# Reshaping a minibinder against a colicin D immunity domain

The target was a colicin D immunity protein domain-containing protein from Mycobacteriales.

Target sequence: MMADGRADVSRMLAVYEPLLRAFVSGELSADNFEAAYLAKFKQDRSQVPGPEFEVLDGLFADVDDYVADAVLRERAGGLDAEQLRDRARAAYTRLYESRPGPGRV

Starting binder: MKKEVKEAIKEFIEAARENGLSIELVKEYKKKILKVVEETGEDEFDKNWIKRQFKKVFKLIKKGKADEEAAIELLVEKFKKEIEREEN

Co-folded model of the target and the binder:
């Protein structure tokens, strides 16, 4: 069933912002981000359908494709830590930074 | 994740260590683990995540993107990490 759209979306986004910011800034390792994001996404009761959720869901899929062990990644594929961070940065920009412009940098 | 499902996953991990990494072992434990998932009424997220891990292994092997041993090692590592996270 539909919830009150804008307020529900804002609540959902607030749940993820600190975690994404910490990873994008370099404060968290990819391994720690993997564990935290999987746990948060699994247990999140604020999720609401929409384009914002699609971004979070896509990032969940990226986290699930992260492979920390370089030898195993070479043999089986997957994202490395910096590729995952790039995916998280793109998600963060899209969800929390409406549009970077010349006057904002 | 329910205790019974975690124990079944641990059994798979140990069997892989003792018996080697073969697709036959993966098929055997896929059946066993998913039976436990259904019997315990595991929540939909964990059920789908477990199914996704097995599906990924078969897809990697079928498409030739990984040799059989590497694909199974990835599966075992994913399960080991999840068990460690659940128990911490």
């Amino acid at each position: 069933m539909m919830a009150d759209g804008r307020a529900d979306v804002s609540r959902m986004l607030a749940v993820y912002e600190p975690l994404l910011r910490a990873f994008v800034s370099g404060e968290l390792s990819a391994d720690n981000f993997e564990a935290a994001y999987l746990a948060k996404f699994k247990q999140d009761r604020s999720q609401v359908p929409g384009p914002e959720f699609e971004v979070l869901d896509g990032l969940f899929a990226d986290v699930d494709d992260y492979v920390a062990d370089a030898v195993l990644r070479e043999r089986a594929g997957g994202l490395d830590a910096e590729q995952l961070r790039d995916r998280a940065r793109a998600a963060y920009t899209r969800l929390y930074e409406s549009r970077p412009g010349p006057g904002r940098v | 994740m329910k205790k019974e499902v975690k124990e079944a996953i641990k059994e798979f991990i140990e069997a892989a260590r003792e018996n080697g990494l073969s697709i036959e072992l993966v098929k055997e434990y896929k059946k066993k683990i998913l039976k436990v998932v259904e019997e315990t009424g595991e929540d939909e997220f964990d059920k789908n995540w477990i199914k996704r891990q097995f599906k990924k292994v078969f897809k990697l092997i079928k498409k030739g993107k990984a040799d059989e041993e590497a694909a199974i090692e990835l599966l075992v590592e994913k399960f080991k990490k999840e068990i460690e996270r659940e128990e911490n």

Every structure and binding outcome here was predicted by computer, and none was measured.

## Helix 4 and the loop before it

Let's begin with the binder mutations Glu69→Lys and Arg85→His. The verdict on predicted affinity was a decline from the parent, meaning the best design so far, here the starting one. Position 69 only grazed the target's Arg75 either way, and His85 rested on the target's Ala35 as arginine had. Farther off, binder Trp49 lost its hydrogen bond to the target's Asp64, which may have been the cost.

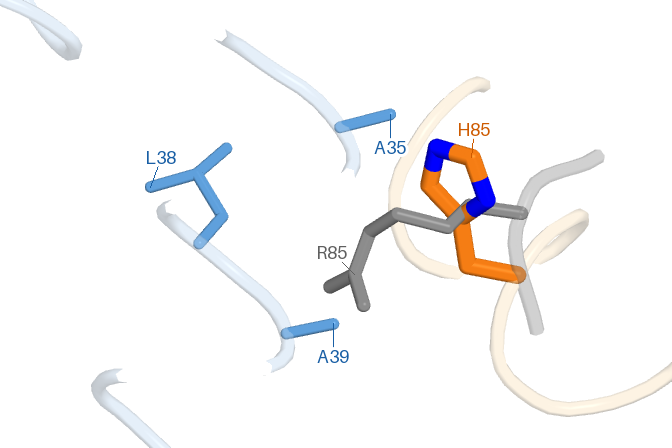
Arg85→His near target Ala35, Leu38 and Ala39, with the old side chain gray, the new one orange and target residues blue. These views use one predicted model apiece and draw its polar contacts as dashes; some don't hold up in repeat predictions, and the text doesn't count them.

Next, consider Ala66→Gln with Leu74→Met. Predicted binding was diminished. In the loop, Gln66 gave up alanine's contact with the target's Ala76. On helix 4, Met74 kept the target's Leu72 but traded Val67 for Ala76. This small hydrophobic patch may have fitted the original pair more closely.

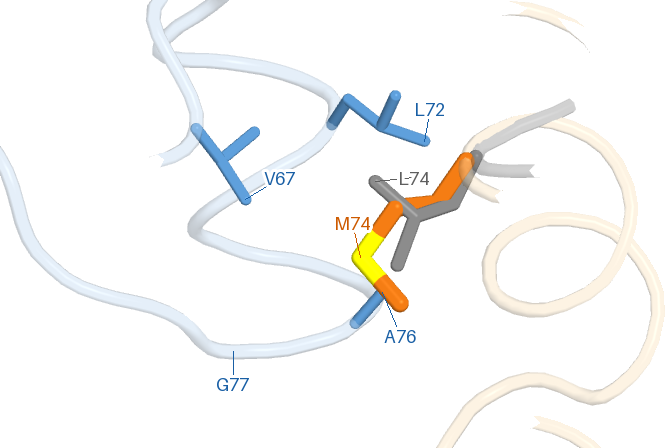
Leu74→Met beside target Val67, Leu72 and Ala76.

Ala66→Ile with Ala70→Val brought a probable impairment, and a large one. The alanines had lain against the target's Ala76 and Arg75, respectively. Branched side chains might have crowded that close approach, but the mutant could not be placed reliably, so we cannot tell.

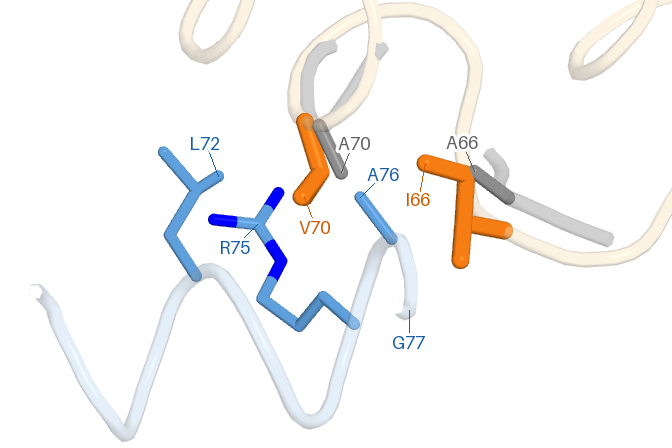
Ala66→Ile and Ala70→Val, laid onto the parent's pose, near target Leu72, Arg75 and Ala76.

The binder was then altered by Glu69→Tyr and Glu86→Tyr, and its modelled grip loosened sharply. Position 69 stayed at the fringe. Glu86, however, had formed a salt bridge with the target's Lys42, and tyrosine offered only a hydrogen bond. Losing the charge pair was a plausible cause.

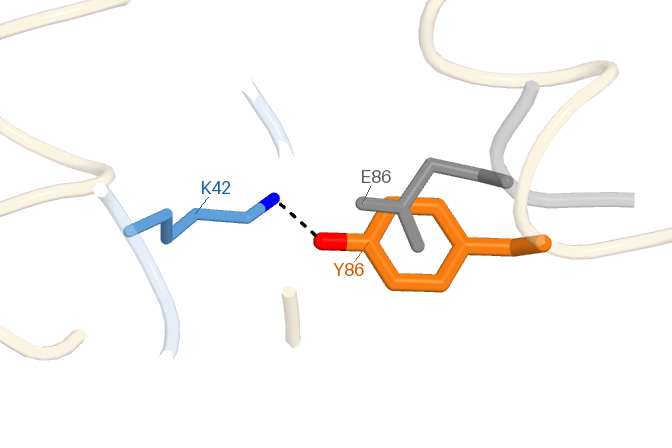
Glu86→Tyr beside target Lys42.

## The target's acidic patch and its neighbours

Against the target, the mutant with Arg52→Met and Arg85→Tyr was predicted to perform worse than the parent. On helix 3, Arg52 had bridged to the target's Asp64 and Asp65, while Arg85 had touched its Ala35. Neither replacement found a lasting partner, so either could have contributed.

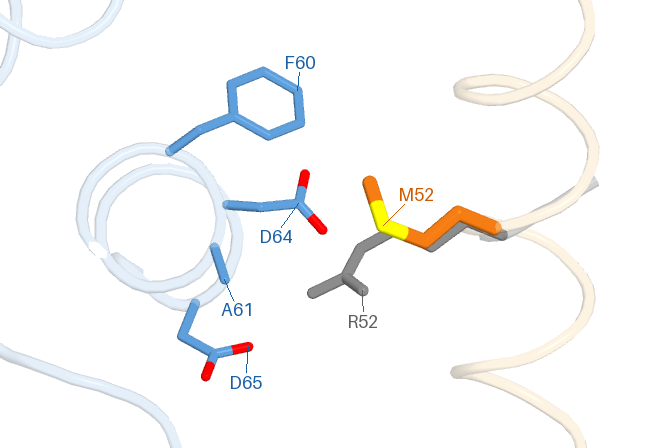
Arg52→Met near target Phe60, Asp64 and Asp65.

For Leu60→Ser with Lys78→Leu, the computed affinity showed a steep decline. Binder Leu60 had hardly reached the target, but Lys78 had paired with the target's Glu34 and hydrogen-bonded to its backbone at Asp64 and Tyr66. A leucine side chain can do neither, which made it the likelier culprit, although no dependable bound structure emerged.

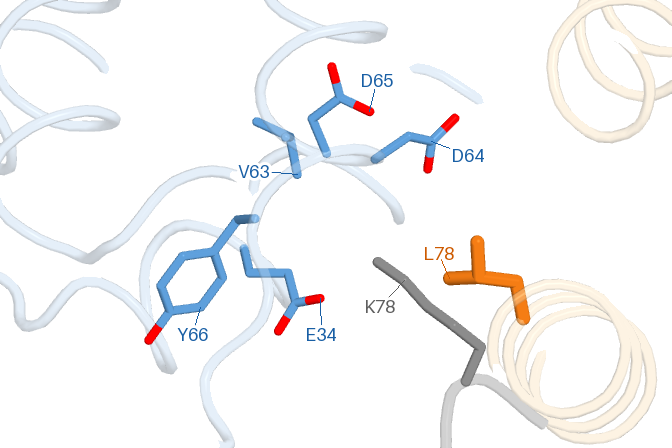
Lys78→Leu among target Glu34, Asp64 and Tyr66.

Now take Glu24→Ser with Asp67→Ser, which diminished predicted binding. Position 24, on helix 2, had no regular partner before or after. In the loop, Asp67 had made a salt bridge to the target's Arg75, and neutral serine let it go, suggesting that the negative charge had been useful.

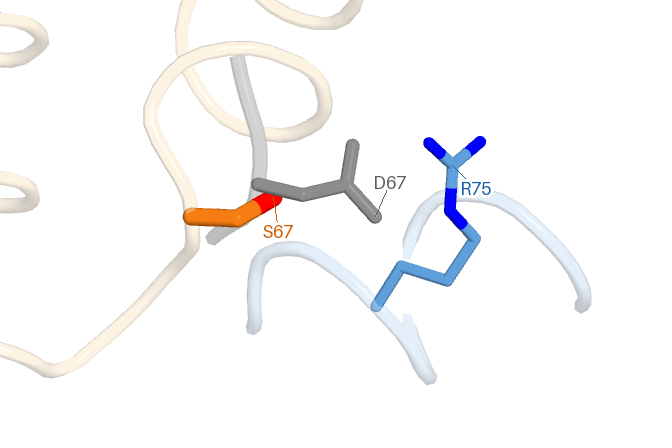
Asp67→Ser beside target Arg75.

Asp43→Asn with Glu77→Tyr, still on the starting design, was a probable improvement. Loop position 43 made no lasting contact in either form. But where Glu77 had only brushed the target's Leu72, Tyr77 lay against Val67 and Leu72 and hydrogen-bonded to the Ala68 backbone. Notice how tyrosine suited the site, with a ring for the hydrophobic surface and a hydroxyl for a polar partner.

Nearby, binder Leu74 shifted from the target's Val67 to Ala76, and binder Lys78 exchanged its bond to the target's Tyr66 backbone for a salt bridge with Asp64. The tyrosine probably mattered most, though it was not tested alone. Both mutations went into the new parent.

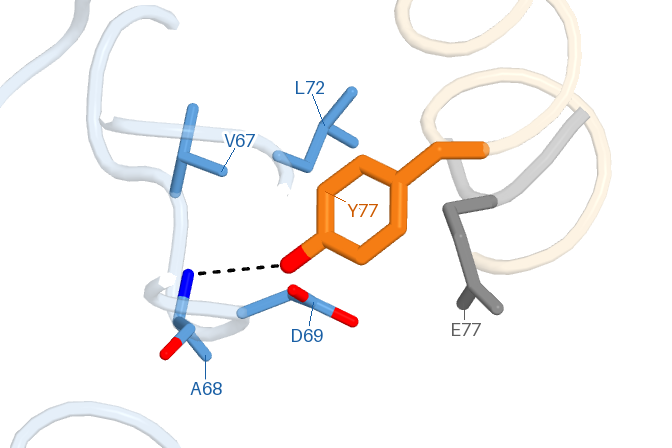
Glu77→Tyr beside target Val67, Ala68 and Leu72.

That parent was altered by Met1→Ala and Lys81→Arg, and its predicted grip became much looser. Ala1 lost a faint contact with the target's Lys42, while Arg81 kept the salt bridge to the target's Glu34 and added one to Asp31. Meanwhile, binder Phe45 came away from the target's Phe41, Lys42 and Phe60. The extra charge pair apparently could not repay that lost packing.

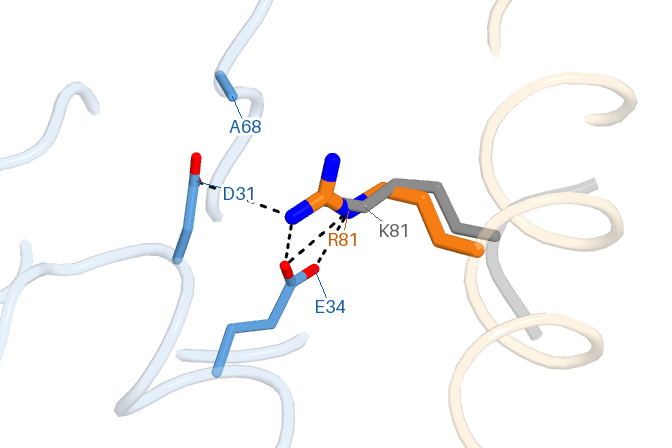
Lys81→Arg near target Asp31 and Glu34.

The mutant carrying Asp67→Glu and Glu73→Lys performed far worse than the parent in the predictions. Both original residues had formed salt bridges with the target's Arg75. Reversing the charge at 73 may have turned attraction into repulsion, but the mutant's placement was too uncertain to show it.

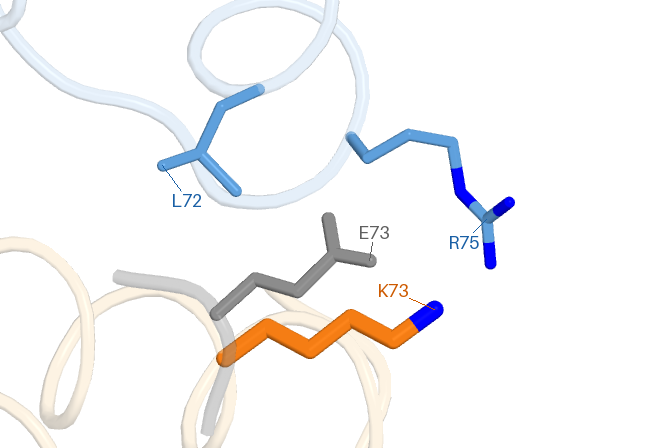
Glu73→Lys near target Leu72 and Arg75.

For Arg52→Met with Lys63→Asp, the verdict on predicted affinity was an improvement over the parent. Arg52 had touched the target's Ala61 and bridged to Asp64 and Asp65. Met52 instead settled against Phe60 and Asp64, a reasonable fit for a flexible, nonpolar side chain beside an aromatic ring. Binder Lys56 lost its hydrogen bond to the target's Asp64 backbone, and position 63 had no steady partner either way.

You'll remember that Arg52→Met had appeared in a losing pair. Both the parent and the accompanying mutation differed this time, so methionine alone could not take the credit. Met52 and Asp63 were both carried into the new parent.

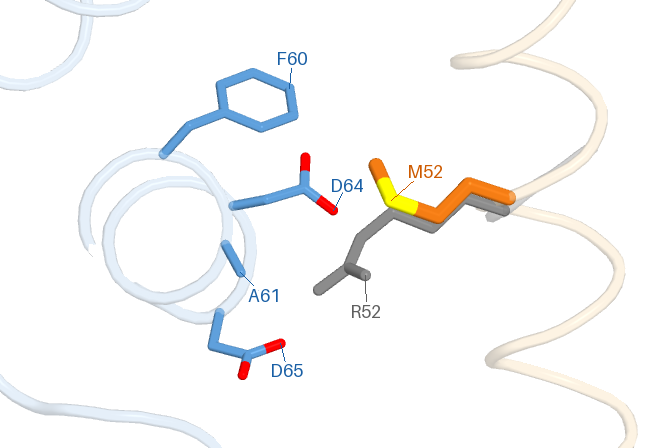
Arg52→Met beside target Phe60, Ala61, Asp64 and Asp65.

## Across the faces of helices 3 and 4

We turn to Glu44→Asp with Leu74→Gly. Predicted binding was greatly diminished. Position 44 held no steady contact before or after, but Leu74 had covered the target's Leu72 and Ala76, and glycine scarcely reached Leu72. Binder Ala66 also lost the target's Ala76. Glycine probably left a gap, and may have destabilized helix 4 too.

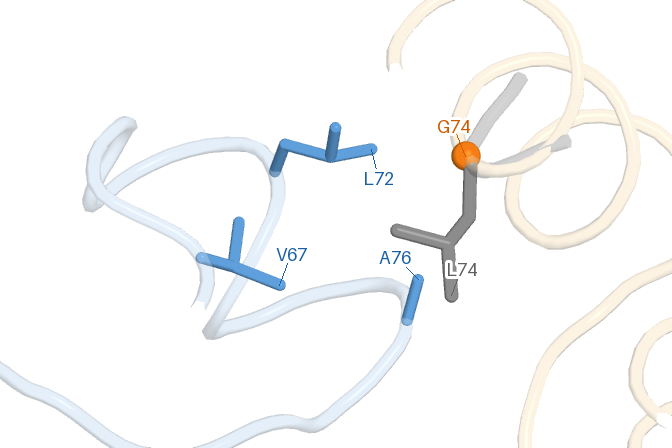
Leu74→Gly near target Val67, Leu72 and Ala76.

Glu73→Lys with Lys78→Tyr amounted to a severe predicted impairment. Lys73 put a positive charge beside the target's Arg75, replacing a salt bridge. Tyr78 touched the target's Asp64 and bonded to the backbone there and at Tyr66, but lacked lysine's charge pairing. Binder Met52, Lys56 and Arg85 lost contacts as well, and gains elsewhere, including a bridge from binder Glu69 to the target's Arg75, evidently did not compensate.

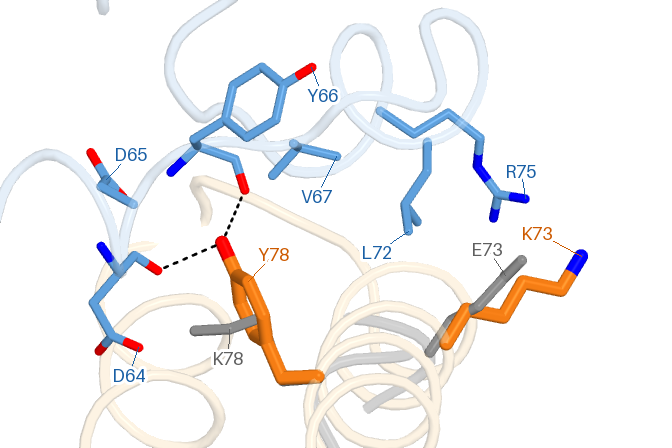
Lys78→Tyr and Glu73→Lys with target Asp64, Tyr66 and Arg75.

When helix 3 was altered by Phe45→Trp and Gln53→Ser, the computed grip loosened. Trp45 retained the target's Lys42 and Phe60 but missed Phe41, and Ser53 lost glutamine's hydrogen bond to the target's Asp64. The larger ring may have fitted poorly, the serine may have been too short, or both.

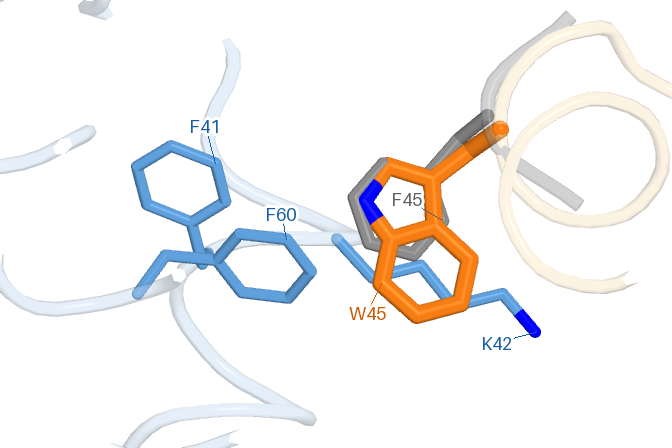
Phe45→Trp among target Phe41, Lys42 and Phe60.

Against the target, the Leu74→Trp and Lys81→His mutant was predicted to fare far worse than the parent. Trp74 touched the target's Leu72 and Ala76, just as leucine had, so its contacts revealed no penalty. The clearer loss was Lys81's salt bridge to the target's Glu34, which the shorter, mostly neutral histidine barely reached.

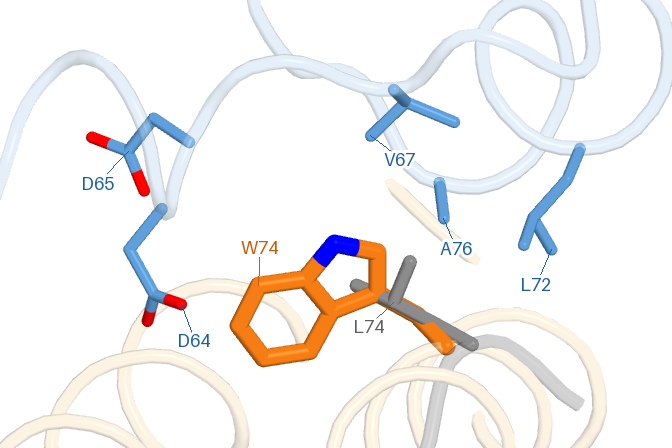
Leu74→Trp near target Val67, Leu72 and Ala76.

With Tyr77→Ile and Arg85→Lys, computed affinity declined steeply. Isoleucine only skimmed the target's Leu72, surrendering tyrosine's packing and backbone hydrogen bond. In this parent, Arg85 had paired with the target's Glu34 and leaned on Ala35, and lysine kept neither contact despite its charge. Shape and reach seemed to matter, and new contacts from binder Lys78 and Glu82 did not make up the difference.

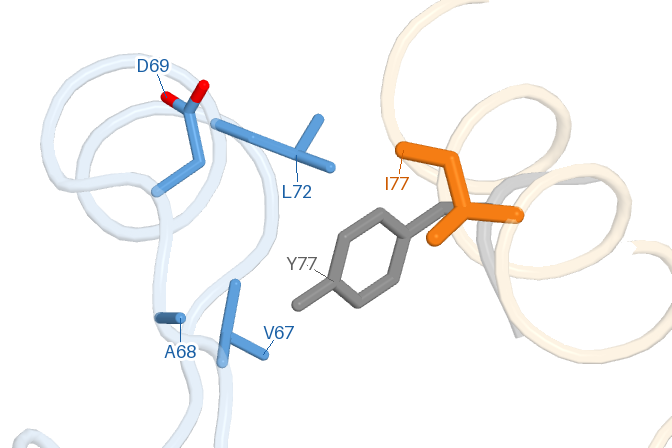
Tyr77→Ile beside target Val67, Ala68 and Leu72.

Consider next Gln53→Lys with Glu86→Gln. Modelled binding was reduced. Lys53 turned a hydrogen bond with the target's Asp64 into a salt bridge, but binder Lys78 lost its own bridge to that residue while regaining the target's Tyr66 backbone. The lysines may have competed for one acid. Neutral Gln86 also released the target's Lys42.

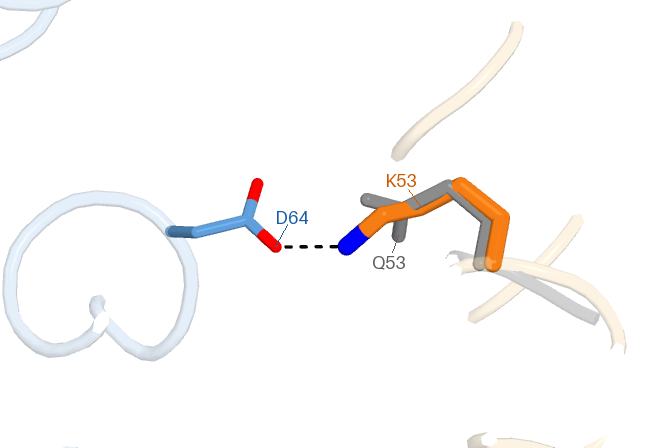
Gln53→Lys beside target Asp64.

Met52→His with Lys81→Asn was a probable impairment. His52 hydrogen-bonded to the target's Asp64 but abandoned methionine's packing there and on Phe60. Asn81 lost the salt bridge to the target's Glu34, although binder Lys78 picked one up. Either loss could have explained the result.

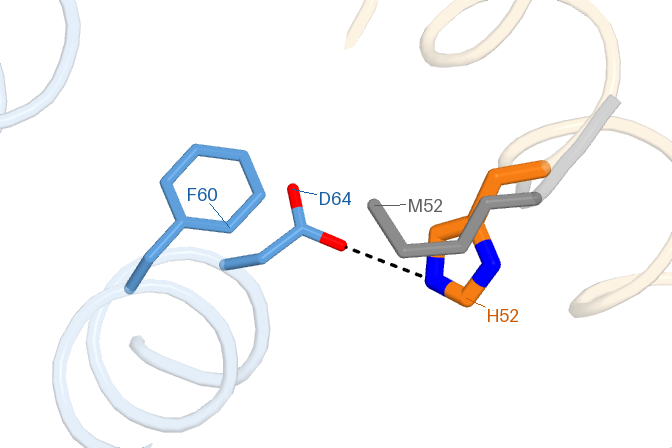
Met52→His near target Phe60 and Asp64.

The binder was altered by Asp46→Tyr and Tyr77→Gly, and its expected grip loosened. Tyr46 replaced a salt bridge to the target's Lys42 with packing and a hydrogen bond, while binder Glu82 gained a bridge to that lysine. Gly77 left the target's Val67, Ala68 and Leu72 untouched, again suggesting that the tyrosine there had been useful. The parent was retained.

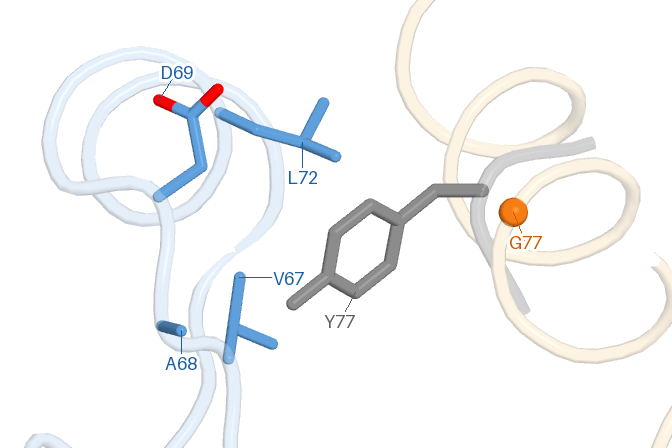
Tyr77→Gly near target Val67, Ala68 and Leu72.

## The whole interface

The best design carried Asp43→Asn, Arg52→Met, Lys63→Asp and Glu77→Tyr. It was predicted to bind far better than the start, with a confidently modelled interface.

Final binder: MKKEVKEAIKEFIEAARENGLSIELVKEYKKKILKVVEETGENEFDKNWIKMQFKKVFKLIKDGKADEEAAIELLVYKFKKEIEREEN

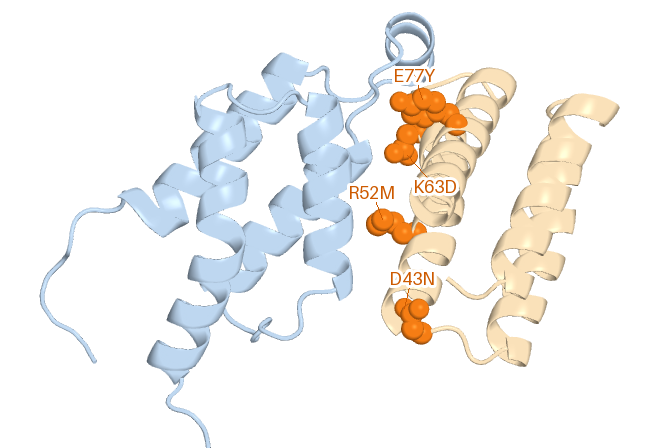
The final complex, with the target pale blue, the binder pale orange and side chains that differ from the start as orange spheres.

So what did this target want? Because mutations came in pairs, our reading of each position remains an inference. For packing, the predictions favored binder Phe45 against the target's Phe41, Lys42 and Phe60, with Met52 alongside in the final setting. They also favored binder Leu74 and Tyr77 over the target's Val67, Leu72 and Ala76, with small alanines at binder positions 66 and 70.

Around those patches, they favored complementary charge. The target's Asp64 and Asp65 were met by binder Lys56, with Lys78 and the hydrogen-bonding Trp49 and Gln53 also on Asp64. The target's Glu34 took binder Lys81 and Arg85. Its Lys42 took binder Asp46 and Glu86, and its Arg75 took binder Asp67 and Glu73.

The predictions disfavored mutants that enlarged those alanines, cut positions 74 or 77 down to glycine, placed lysine at 73, or removed the charge at 67, 78, 81 or 86. Even mutants that swapped lysine and arginine fared poorly, so the predictions favored matching a side chain's reach and shape as well as its charge.